# Nanobody designs against a *Rhodoferax antarcticus* Dps family protein

Target, bacterioferretin (Dps family protein) from *Rhodoferax antarcticus*: MTSRSAHIQFTTAIERVPTIPGMSHWPMDGSASQHEVLGTLNDAMANAIVCLLRYRSHHFLARSARSYAAAWDFLDHSNNQQGHADLIAEQIVLLGGQPDFTPDKLLQQCRAEHTNDPTVTDMLSENLIAAHLLVDDYRQFIVFLRDAYPTTRRMLESILEVEQAHVVELAQLLQVESACAWPLRRGHESH

Starting nanobody, numbered sequentially along the chain: QVQLQESGGGLVQAGGSLRLSCAASGTKFDIYKDGWYRQAPGKQREWVAGISSGGVLMYADFVKGRFTISRDNAKNTVFLQMNSLKPEDTAVYYCNRRFIRGGGFYRPWGKGTQVTVSS

Predicted complex (target, then binder):
Amino acid sequence: MTSRSAHIQFTTAIERVPTIPGMSHWPMDGSASQHEVLGTLNDAMANAIVCLLRYRSHHFLARSARSYAAAWDFLDHSNNQQGHADLIAEQIVLLGGQPDFTPDKLLQQCRAEHTNDPTVTDMLSENLIAAHLLVDDYRQFIVFLRDAYPTTRRMLESILEVEQAHVVELAQLLQVESACAWPLRRGHESH
Amino acid sequence: QVQLQESGGGLVQAGGSLRLSCAASGTKFDIYKDGWYRQAPGKQREWVAGISSGGVLMYADFVKGRFTISRDNAKNTVFLQMNSLKPEDTAVYYCNRRFIRGGGFYRPWGKGTQVTVSS
């Protein structure tokens, strides 16, 4: 029996509170070490690619179901995730690290549970939960960086703004799809 | 508040063409997704075409190859060029614009513009 709970296994490792050292682990009045920042950036980058792949898969499934509005949003969100991965990769290189796009790294970030033959409502619900958790992860990372890495922080803030918009778009589309009984006939059902 | 004005509809013979316009006013243009929808009598409103803020285009399969969406950001206007029109395209056409900023997700609908394709 497949769990369809809010279980978001394909989000970043920073989404999992136990996988990032807690606030007491990072100096609150000092700077994050470059090693720690690079590790977290690589986790975020890998998660962006996992999200890209999930959105791309959902785009084609929604298109096949003739849910074109959802398919369009999924395609756009997938493209945005690619852009986020590229922005993060550029920062990793700037800080002297090496971006890790290996399949093993991606698999470590991929914890999705799947419903066979998901409905468009299932896809929207899954993506909305993931988007909420991703917003929380980016907020925590930004707080973690404080003022020590201003260019990286500014890049993450630009990503956070887009992810917040994704949450809003997914929530609204889910409401429409869940209420997808716009009456087809004149009268009570057409309102 | 965003106000949308659709225009360009009318009566046309099958095989003909129309160009719909949707002007938006009353908003600051940071990032938009623009879409066209249609609704025939007794049917659900259905998505026709969209263009994202990054310029990514998509069409419903039933209009692909016949319809073209485009946008003029300077005029804050989105267009739908409709060629090779069929009687099945008869509907009221609505535009919709989505905002990333400005207090949430807007989905305003205008009055639409009637397109009638005679056989």
């Amino acid at each position: 029996m497949t769990s369809r709970s809010a279980h978001i296994q394909f989000t970043t490792a920073i989404e999992r509170v136990p996988t990032i050292p807690g606030m007491s682990h990072w100096p609150m009045d000092g700077s994050a070490s470059q090693h720690e920042v690079l590790g977290t950036l690589n986790d975020a980058m890998a998660n962006a690619i996992v999200c890209l792949l999930r959105y791309r898969s959902h785009h084609f499934l929604a298109r096949s179901a003739r849910s074109y509005a959802a398919a369009w949003d999924f395609l756009d969100h997938s493209n945005n995730q690619q852009g986020h991965a590229d922005l993060i990769a550029e920062q990793i290189v700037l800080l002297g690290g090496q971006p890790d796009f290996t399949p093993d790294k991606l698999l470590q970030q991929c914890r999705a549970e799947h419903t066979n033959d998901p409905t468009v409502t299932d896809m929207l619900s899954e993506n909305l939960i993931a988007a909420h958790l991703l917003v929380d992860d980016y907020r925590q990372f930004i707080v973690f960086l404080r003022d020590a890495y201003p260019t990286t922080r500014r890049m993450l803030e630009s990503i956070l703004e887009v992810e917040q918009a994704h949450v809003v778009e997914l929530a609204q589309l889910l409401q429409v799809e869940s209420a997808c009984a716009w009456p087809l006939r004149r009268g009570h059902e057409s309102h | 508040q965003v106000q949308l004005q659709e225009s360009g509809g009318g009566l046309v013979q099958a095989g003909g063409s129309l160009r719909l316009s949707c002007a938006a006013s009353g908003t600051k243009f940071d990032i938009y997704k623009d879409g066209w929808y249609r609704q025939a009598p007794g049917k659900q409103r259905e998505w026709v075409a969209g263009i994202s803020s990054g310029g990514v285009l998509m069409y419903a399969d039933f209009v692909k190859g016949r319809f073209t969406i485009s946008r003029d950001n300077a005029k804050n206007t989105v267009f739908l060029q409709m060629n090779s029109l069929k009687p099945e395209d008869t509907a009221v056409y609505y535009c919709n614009r989505r905002f990333i900023r400005g207090g949430g997700f807007y989905r305003p609908w205008g009055k639409g513009t009637q397109v009638t394709v005679s056989s």

All structures and binding outcomes here are computed predictions rather than measurements.

## Design 1

Two swaps are made in CDR2: G to F at position 50 and M to F at position 58. G50 grazes target W72, while M58 rests against target H59, R63, Y68, A71 and W72. The variant is predicted to bind far more weakly than the starting nanobody, which remains the running best. No reliable pose emerges, and either ring could be crowding the area around W72.

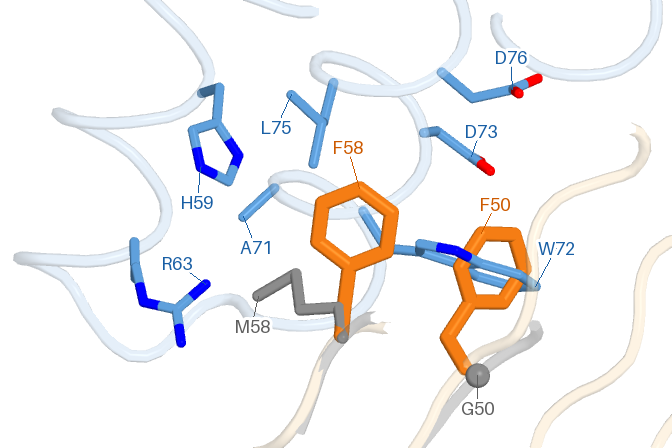
G to F at position 50 and M to F at position 58, overlaid on the earlier pose near target R63 and W72, with old side chains gray, new ones orange and target residues blue. Here and below, any dashes link polar atoms that lie close in one sampled model; only those that persist from model to model count as bonds in the text.

## Design 2

This design combines L to M at position 57, I to V at position 100 and F to L at position 105. L57 has no stable contact. In CDR3, I100 lies against target A165, and F105 against target V168, E169 and Q172. Tighter binding is predicted, making this the running best. L105 keeps V168 and E169, while M57 and V100 make no lasting contact. Smaller CDR3 side chains may fit this helix better, but no swap is tested alone.

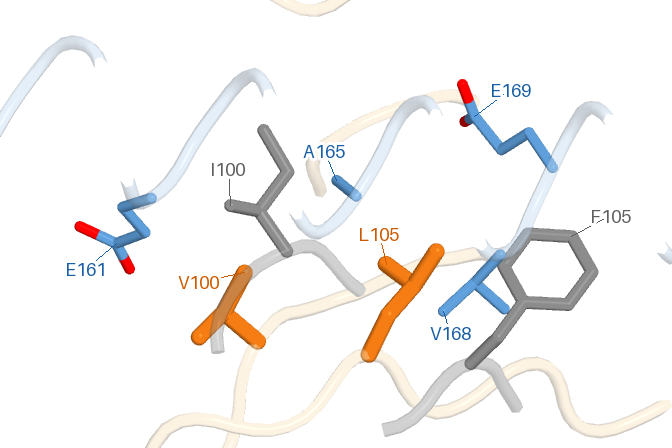
I to V at position 100 and F to L at position 105 near target A165, V168 and E169, with the old binder overlaid on the new pose.

## Design 3

The swaps are Y to L at position 32 and I to W at position 51. Y32, in CDR1, has no consistent target contact, and I51, in CDR2, brushes target W72. The pair is predicted to bind far more weakly and is dropped. Contacts are essentially unchanged and do not explain the loss.

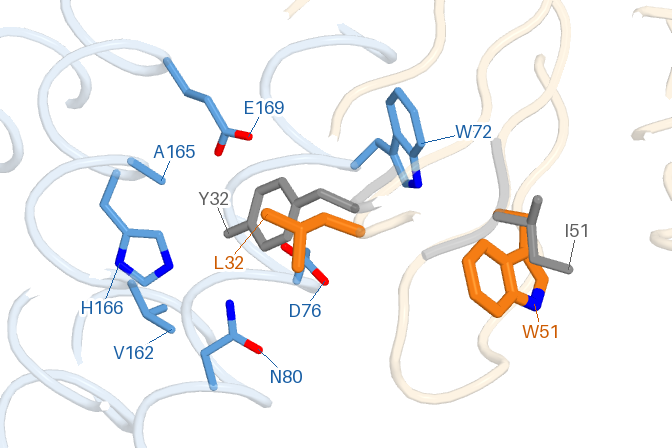
Y to L at position 32 and I to W at position 51, with target W72, D76 and E169.

## Design 4

A single swap, Y to I at position 32, replaces the same non-contacting tyrosine. Predicted binding is weaker than for the running best, so Y32 stays. I32 only skims target A165 and E169. The tyrosine may help shape CDR1, which would also fit design 3.

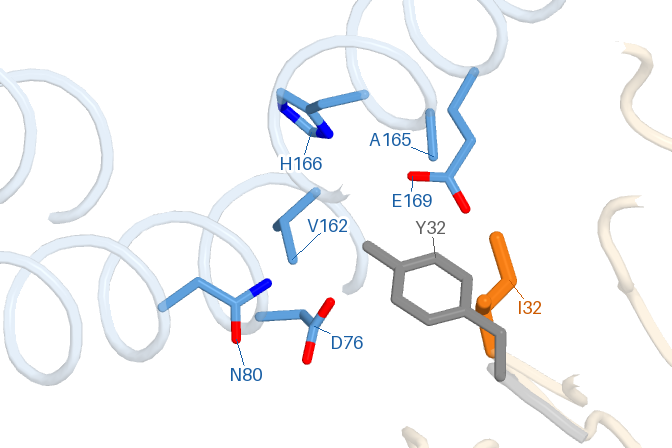
Y to I at position 32, near target A165 and E169.

## Design 5

D to Y at position 34 alters a CDR1 residue at the edge of target W72. The design is predicted to bind far more weakly and is discarded. It has no dependable pose, perhaps because this site cannot take a large ring or needs the carboxylate.

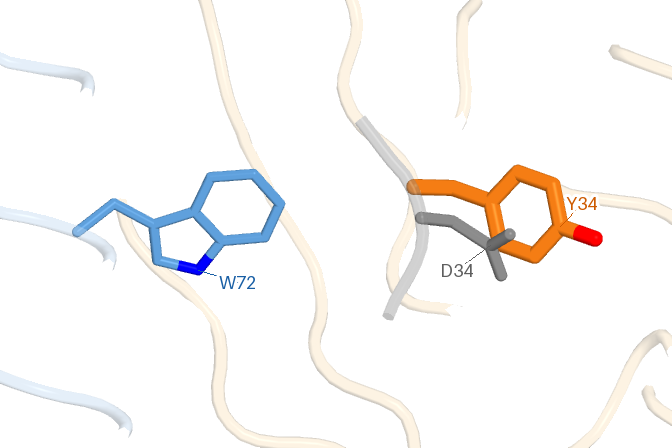
D to Y at position 34, beside target W72.

## Design 6

R to Y at position 98 replaces a CDR3 arginine that forms salt bridges with target D73 and E169. The prediction is for weaker binding, and R98 is retained. Y98 leans on E169 and hydrogen-bonds to its backbone, and binder V56 gains a backbone hydrogen bond to target W72. These gains apparently cannot replace a positive charge on this acidic patch.

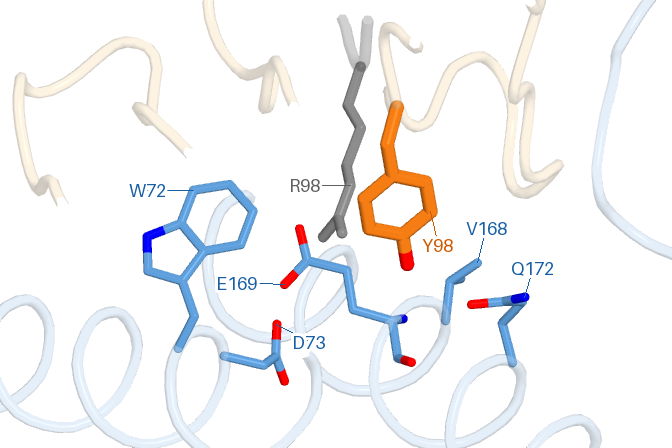
R to Y at position 98, near target D73 and E169.

## Design 7

Here the swaps are G to V at position 50, V to S at position 56 and R to N at position 98. G50 grazes target W72, V56 sits against target L75 and N79, and R98 pairs with target D73 and E169. Predicted binding is far weaker, and none is kept. No trustworthy pose is found. Losing the arginine's charge plausibly contributes, as in design 6, though the effects cannot be separated.

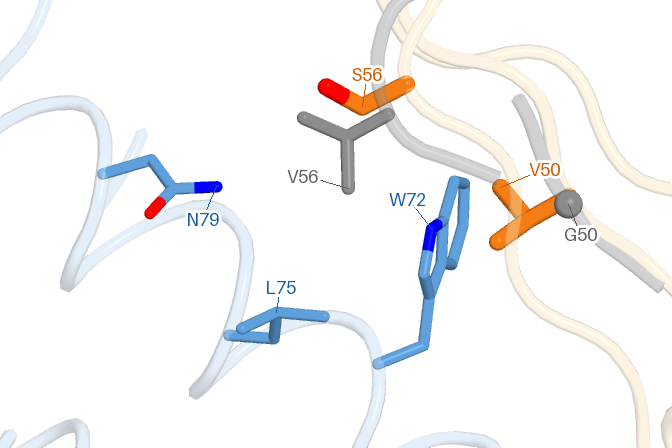
G to V at position 50 and V to S at position 56, overlaid on the earlier pose near target W72, L75 and N79.

## Design 8

Y to I at position 32 returns alongside D to L at position 34. Y32 lacks a stable contact, and D34 brushes target W72. The combination is predicted to bind far more weakly than the running best and is set aside. It yields no reliable pose. Because I32 alone costs less, losing D34 probably adds to the penalty.

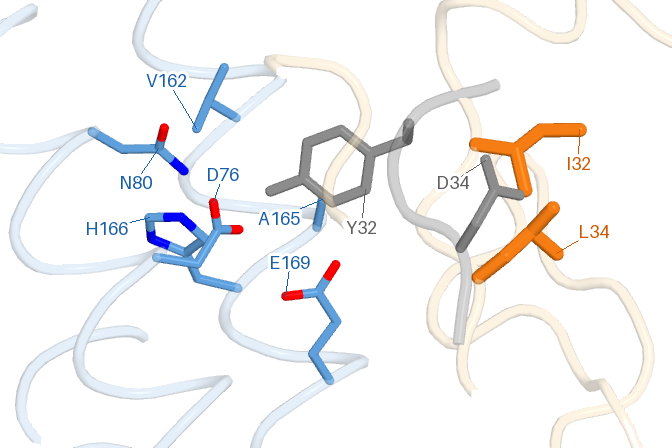
Y to I at position 32 and D to L at position 34, with target D76, A165 and E169.

## Design 9

S to A at position 52 removes a CDR2 hydroxyl from a residue lightly touching target W72 and D76. Predicted binding is about the same, and the running best stands. A52 makes the same faint contacts, suggesting that the hydroxyl contributes little in this background.

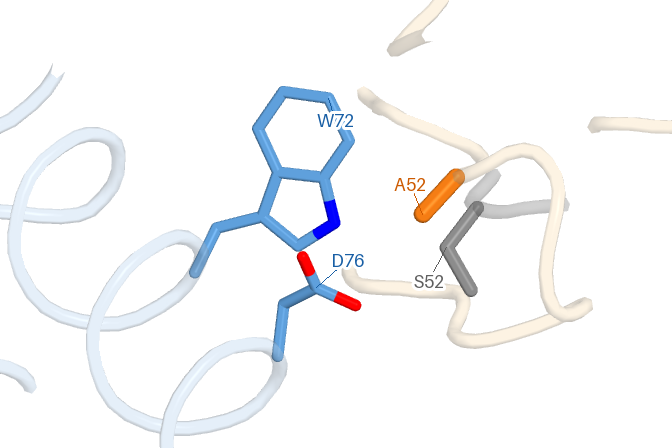
S to A at position 52, beside target W72 and D76.

## Design 10

I to Y at position 51 changes a residue that just reaches target W72. The variant is predicted to bind more weakly, so I51 stays. Y51 still only grazes W72. Binder S52 now rests on target D76 and binder R98 on W72, but binder M58 loses its packing against target R63. An aromatic ring here may disturb CDR2, consistent with design 3.

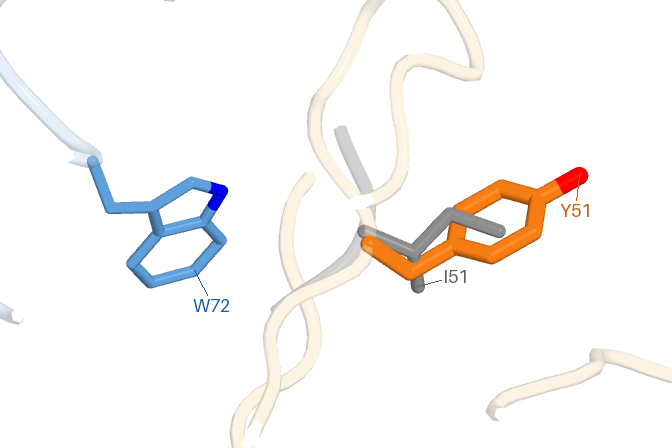
I to Y at position 51, near target W72.

## Design 11

I to L at position 31 is paired with R to D at position 107. I31, in CDR1, has no persistent contact, and R107, in CDR3, skims target Q172. This design is predicted to bind more tightly and becomes the running best. Neither new residue touches the target consistently, so the contacts explain neither the gain nor which swap supplies it.

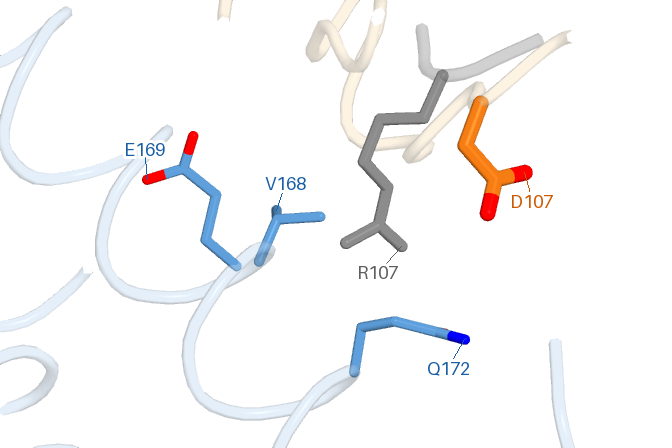
R to D at position 107, near target V168, E169 and Q172.

## Design 12

The swaps are K to L at position 33, G to Y at position 50 and V to T at position 100. K33 lies against target W72 and D76 and forms salt bridges with D73, D76 and E169. G50 brushes W72, and V100 brushes target A165. Far weaker binding is predicted, and the design is dropped. No credible pose results. Lost charge at 33 and added bulk at 50 are both plausible causes.

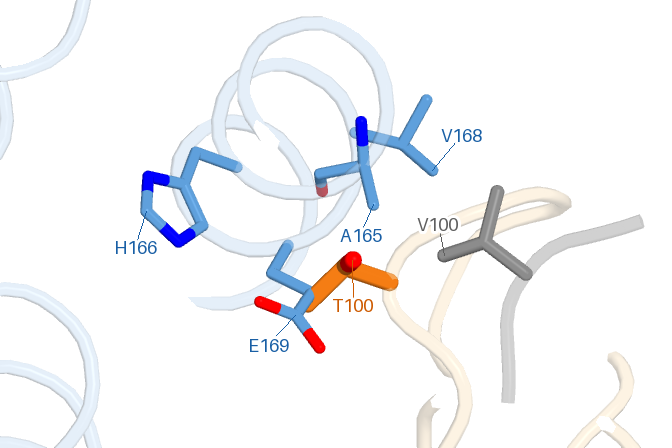
V to T at position 100, overlaid on the earlier pose near target A165, V168 and E169.

## Design 13

This design makes L to I at position 31, D to Y at position 34 and Y to L at position 59. L31 has no stable contact, D34 grazes target W72, and Y59 in CDR2 forms a backbone hydrogen bond with target R63. It is predicted to bind far more weakly and is not kept. The pose moves, Y34 only grazes W72, and neither I31 nor L59 holds a contact. Y34 is a likely contributor, given its cost alone in design 5.

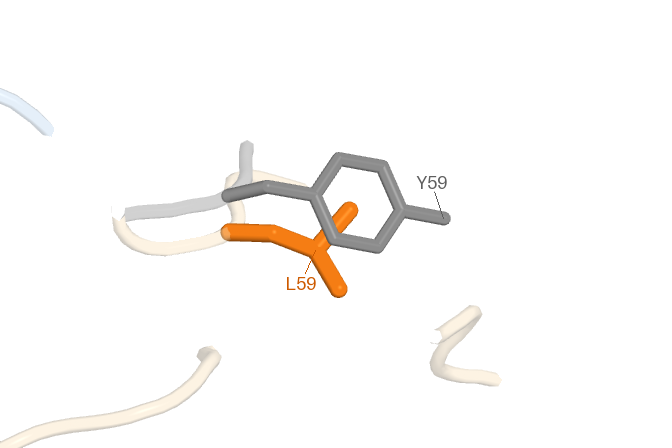
Y to L at position 59, with no target residue close enough to draw.

## Design 14

V to T at position 56 changes a CDR2 residue now in light contact with target W72, L75 and N79. The design is predicted to bind more tightly and takes over as the running best. T56 nestles against L75 and D76 and hydrogen-bonds to D76 and N79. Threonine keeps valine's branched shape while adding a hydroxyl, which probably suits this partly greasy, partly polar site.

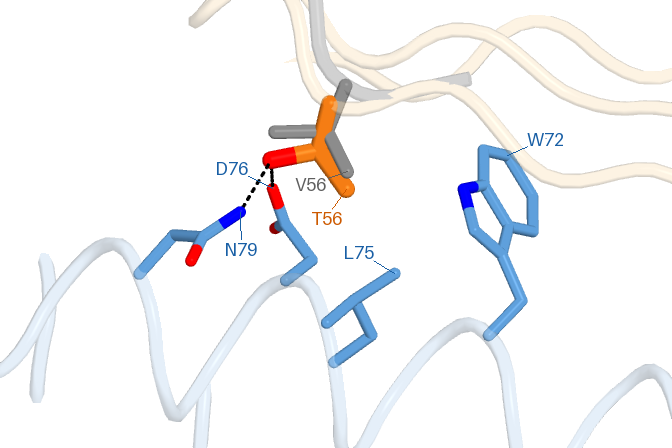
V to T at position 56, with target W72, L75, D76 and N79.

## Design 15

G to N at position 55 adds a side chain at a CDR2 site with no regular target contact. Predicted binding is essentially unchanged, and the swap is not carried forward. N55 also stays clear of the target, which likely explains the tolerance.

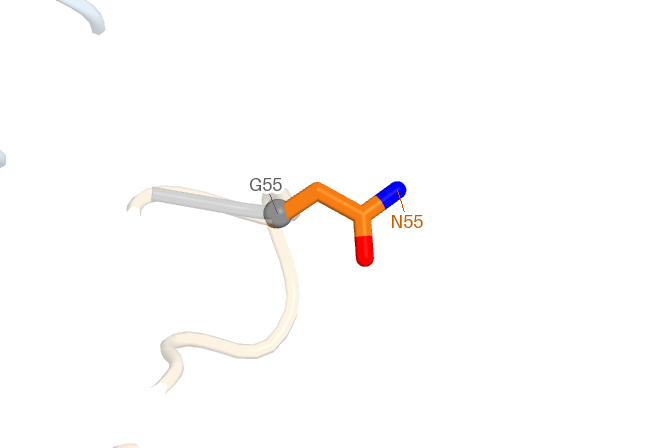
G to N at position 55, with no target residue near enough to show.

## Design 16

F to Y at position 99 and R to I at position 101 alter CDR3 residues that lack stable target contacts. The pair is predicted to bind about as tightly as the running best, which is retained. Although the pose shifts, neither new side chain engages the target.

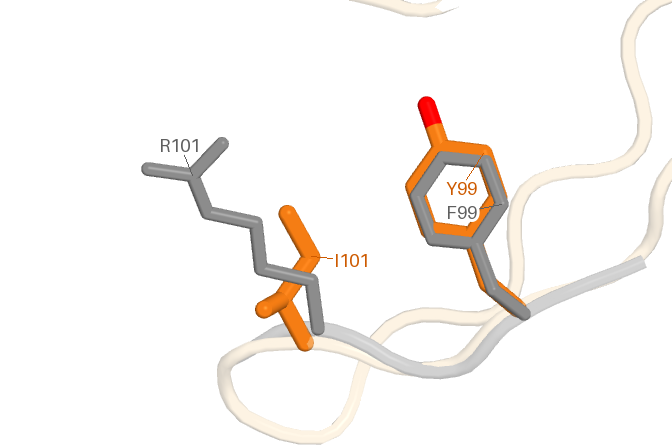
F to Y at position 99 and R to I at position 101, with no target residue within drawing range.

## Design 17

G to R at position 104 modifies a CDR3 residue that skims target V168. Little change in binding is predicted, and G104 stays. R104 likewise only skims V168. Binder T56 gains a backbone hydrogen bond to target W72 while binder L105 loses its packing on V168, changes that may offset each other.

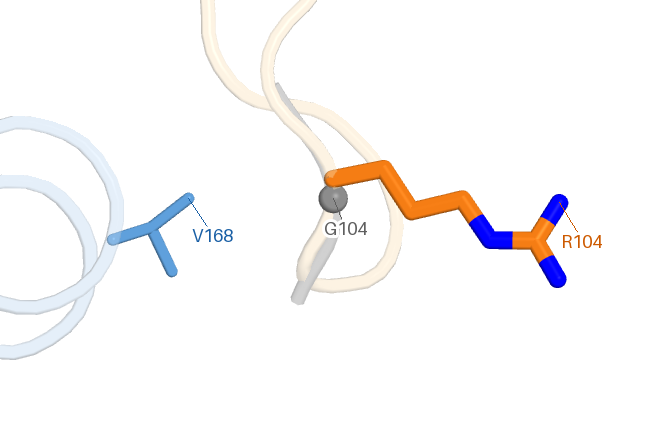
G to R at position 104, beside target V168.

## Design 18

G to R at position 50 is the sole swap, at the glycine bordering target W72. The variant is predicted to bind far more weakly and is discarded. No reliable pose is obtained. Together with the variants carrying F, V or Y here, this suggests little room for a side chain.

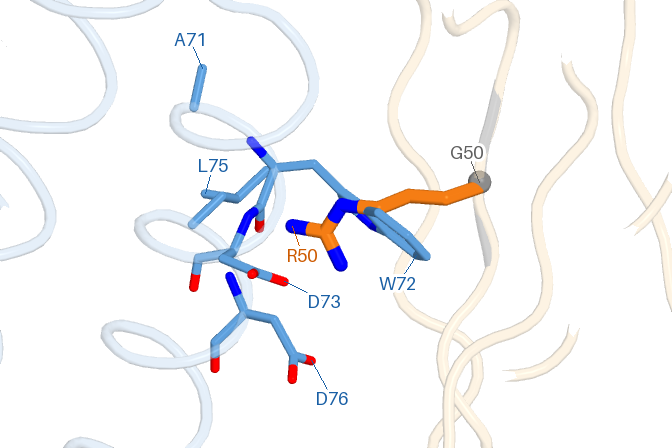
G to R at position 50, overlaid on the earlier pose near target W72, D73 and D76.

## What the predictions favor

The best overall is design 14, which accumulates the swaps of designs 2, 11 and 14 and is predicted to bind far more tightly than the starting nanobody.

Final sequence: QVQLQESGGGLVQAGGSLRLSCAASGTKFDLYKDGWYRQAPGKQREWVAGISSGGTMMYADFVKGRFTISRDNAKNTVFLQMNSLKPEDTAVYYCNRRFVRGGGLYDPWGKGTQVTVSS

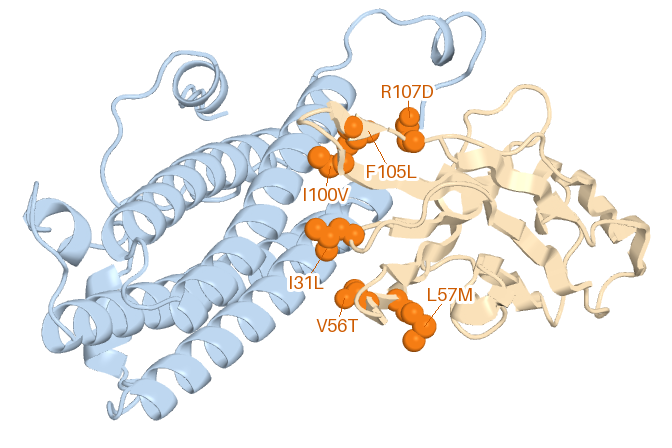
The final complex, with the target pale blue, the binder pale orange and side chains that differ from the start as orange spheres.

In the confidently modelled final interface, binder W47, M58, A60, D61 and F62 gather around target Y68, with W47 and M58 also covering W72. Binder D61 forms a salt bridge with target R63, although binder K64 places a like charge nearby. Binder L31, V100 and L105 rest on the helix bearing target V162, A165 and V168, and binder S52 hydrogen-bonds to target D76.

The predictions favor positive side chains at binder positions 33 and 98, facing the acidic patch of target D73, D76 and E169, with direct evidence only for 98. They favor threonine at 56, where it can both pack and hydrogen-bond. Hydrophobic residues at 47 and 58 and modest aliphatic ones at 31, 100 and 105 fit the model, though none is tested alone. Swaps at 52, 55, 99, 101 and 104 make little predicted difference. The changes to avoid are enlarging G50, replacing D34 or Y32, placing an aromatic ring at 51, and removing the charge that faces the acidic patch.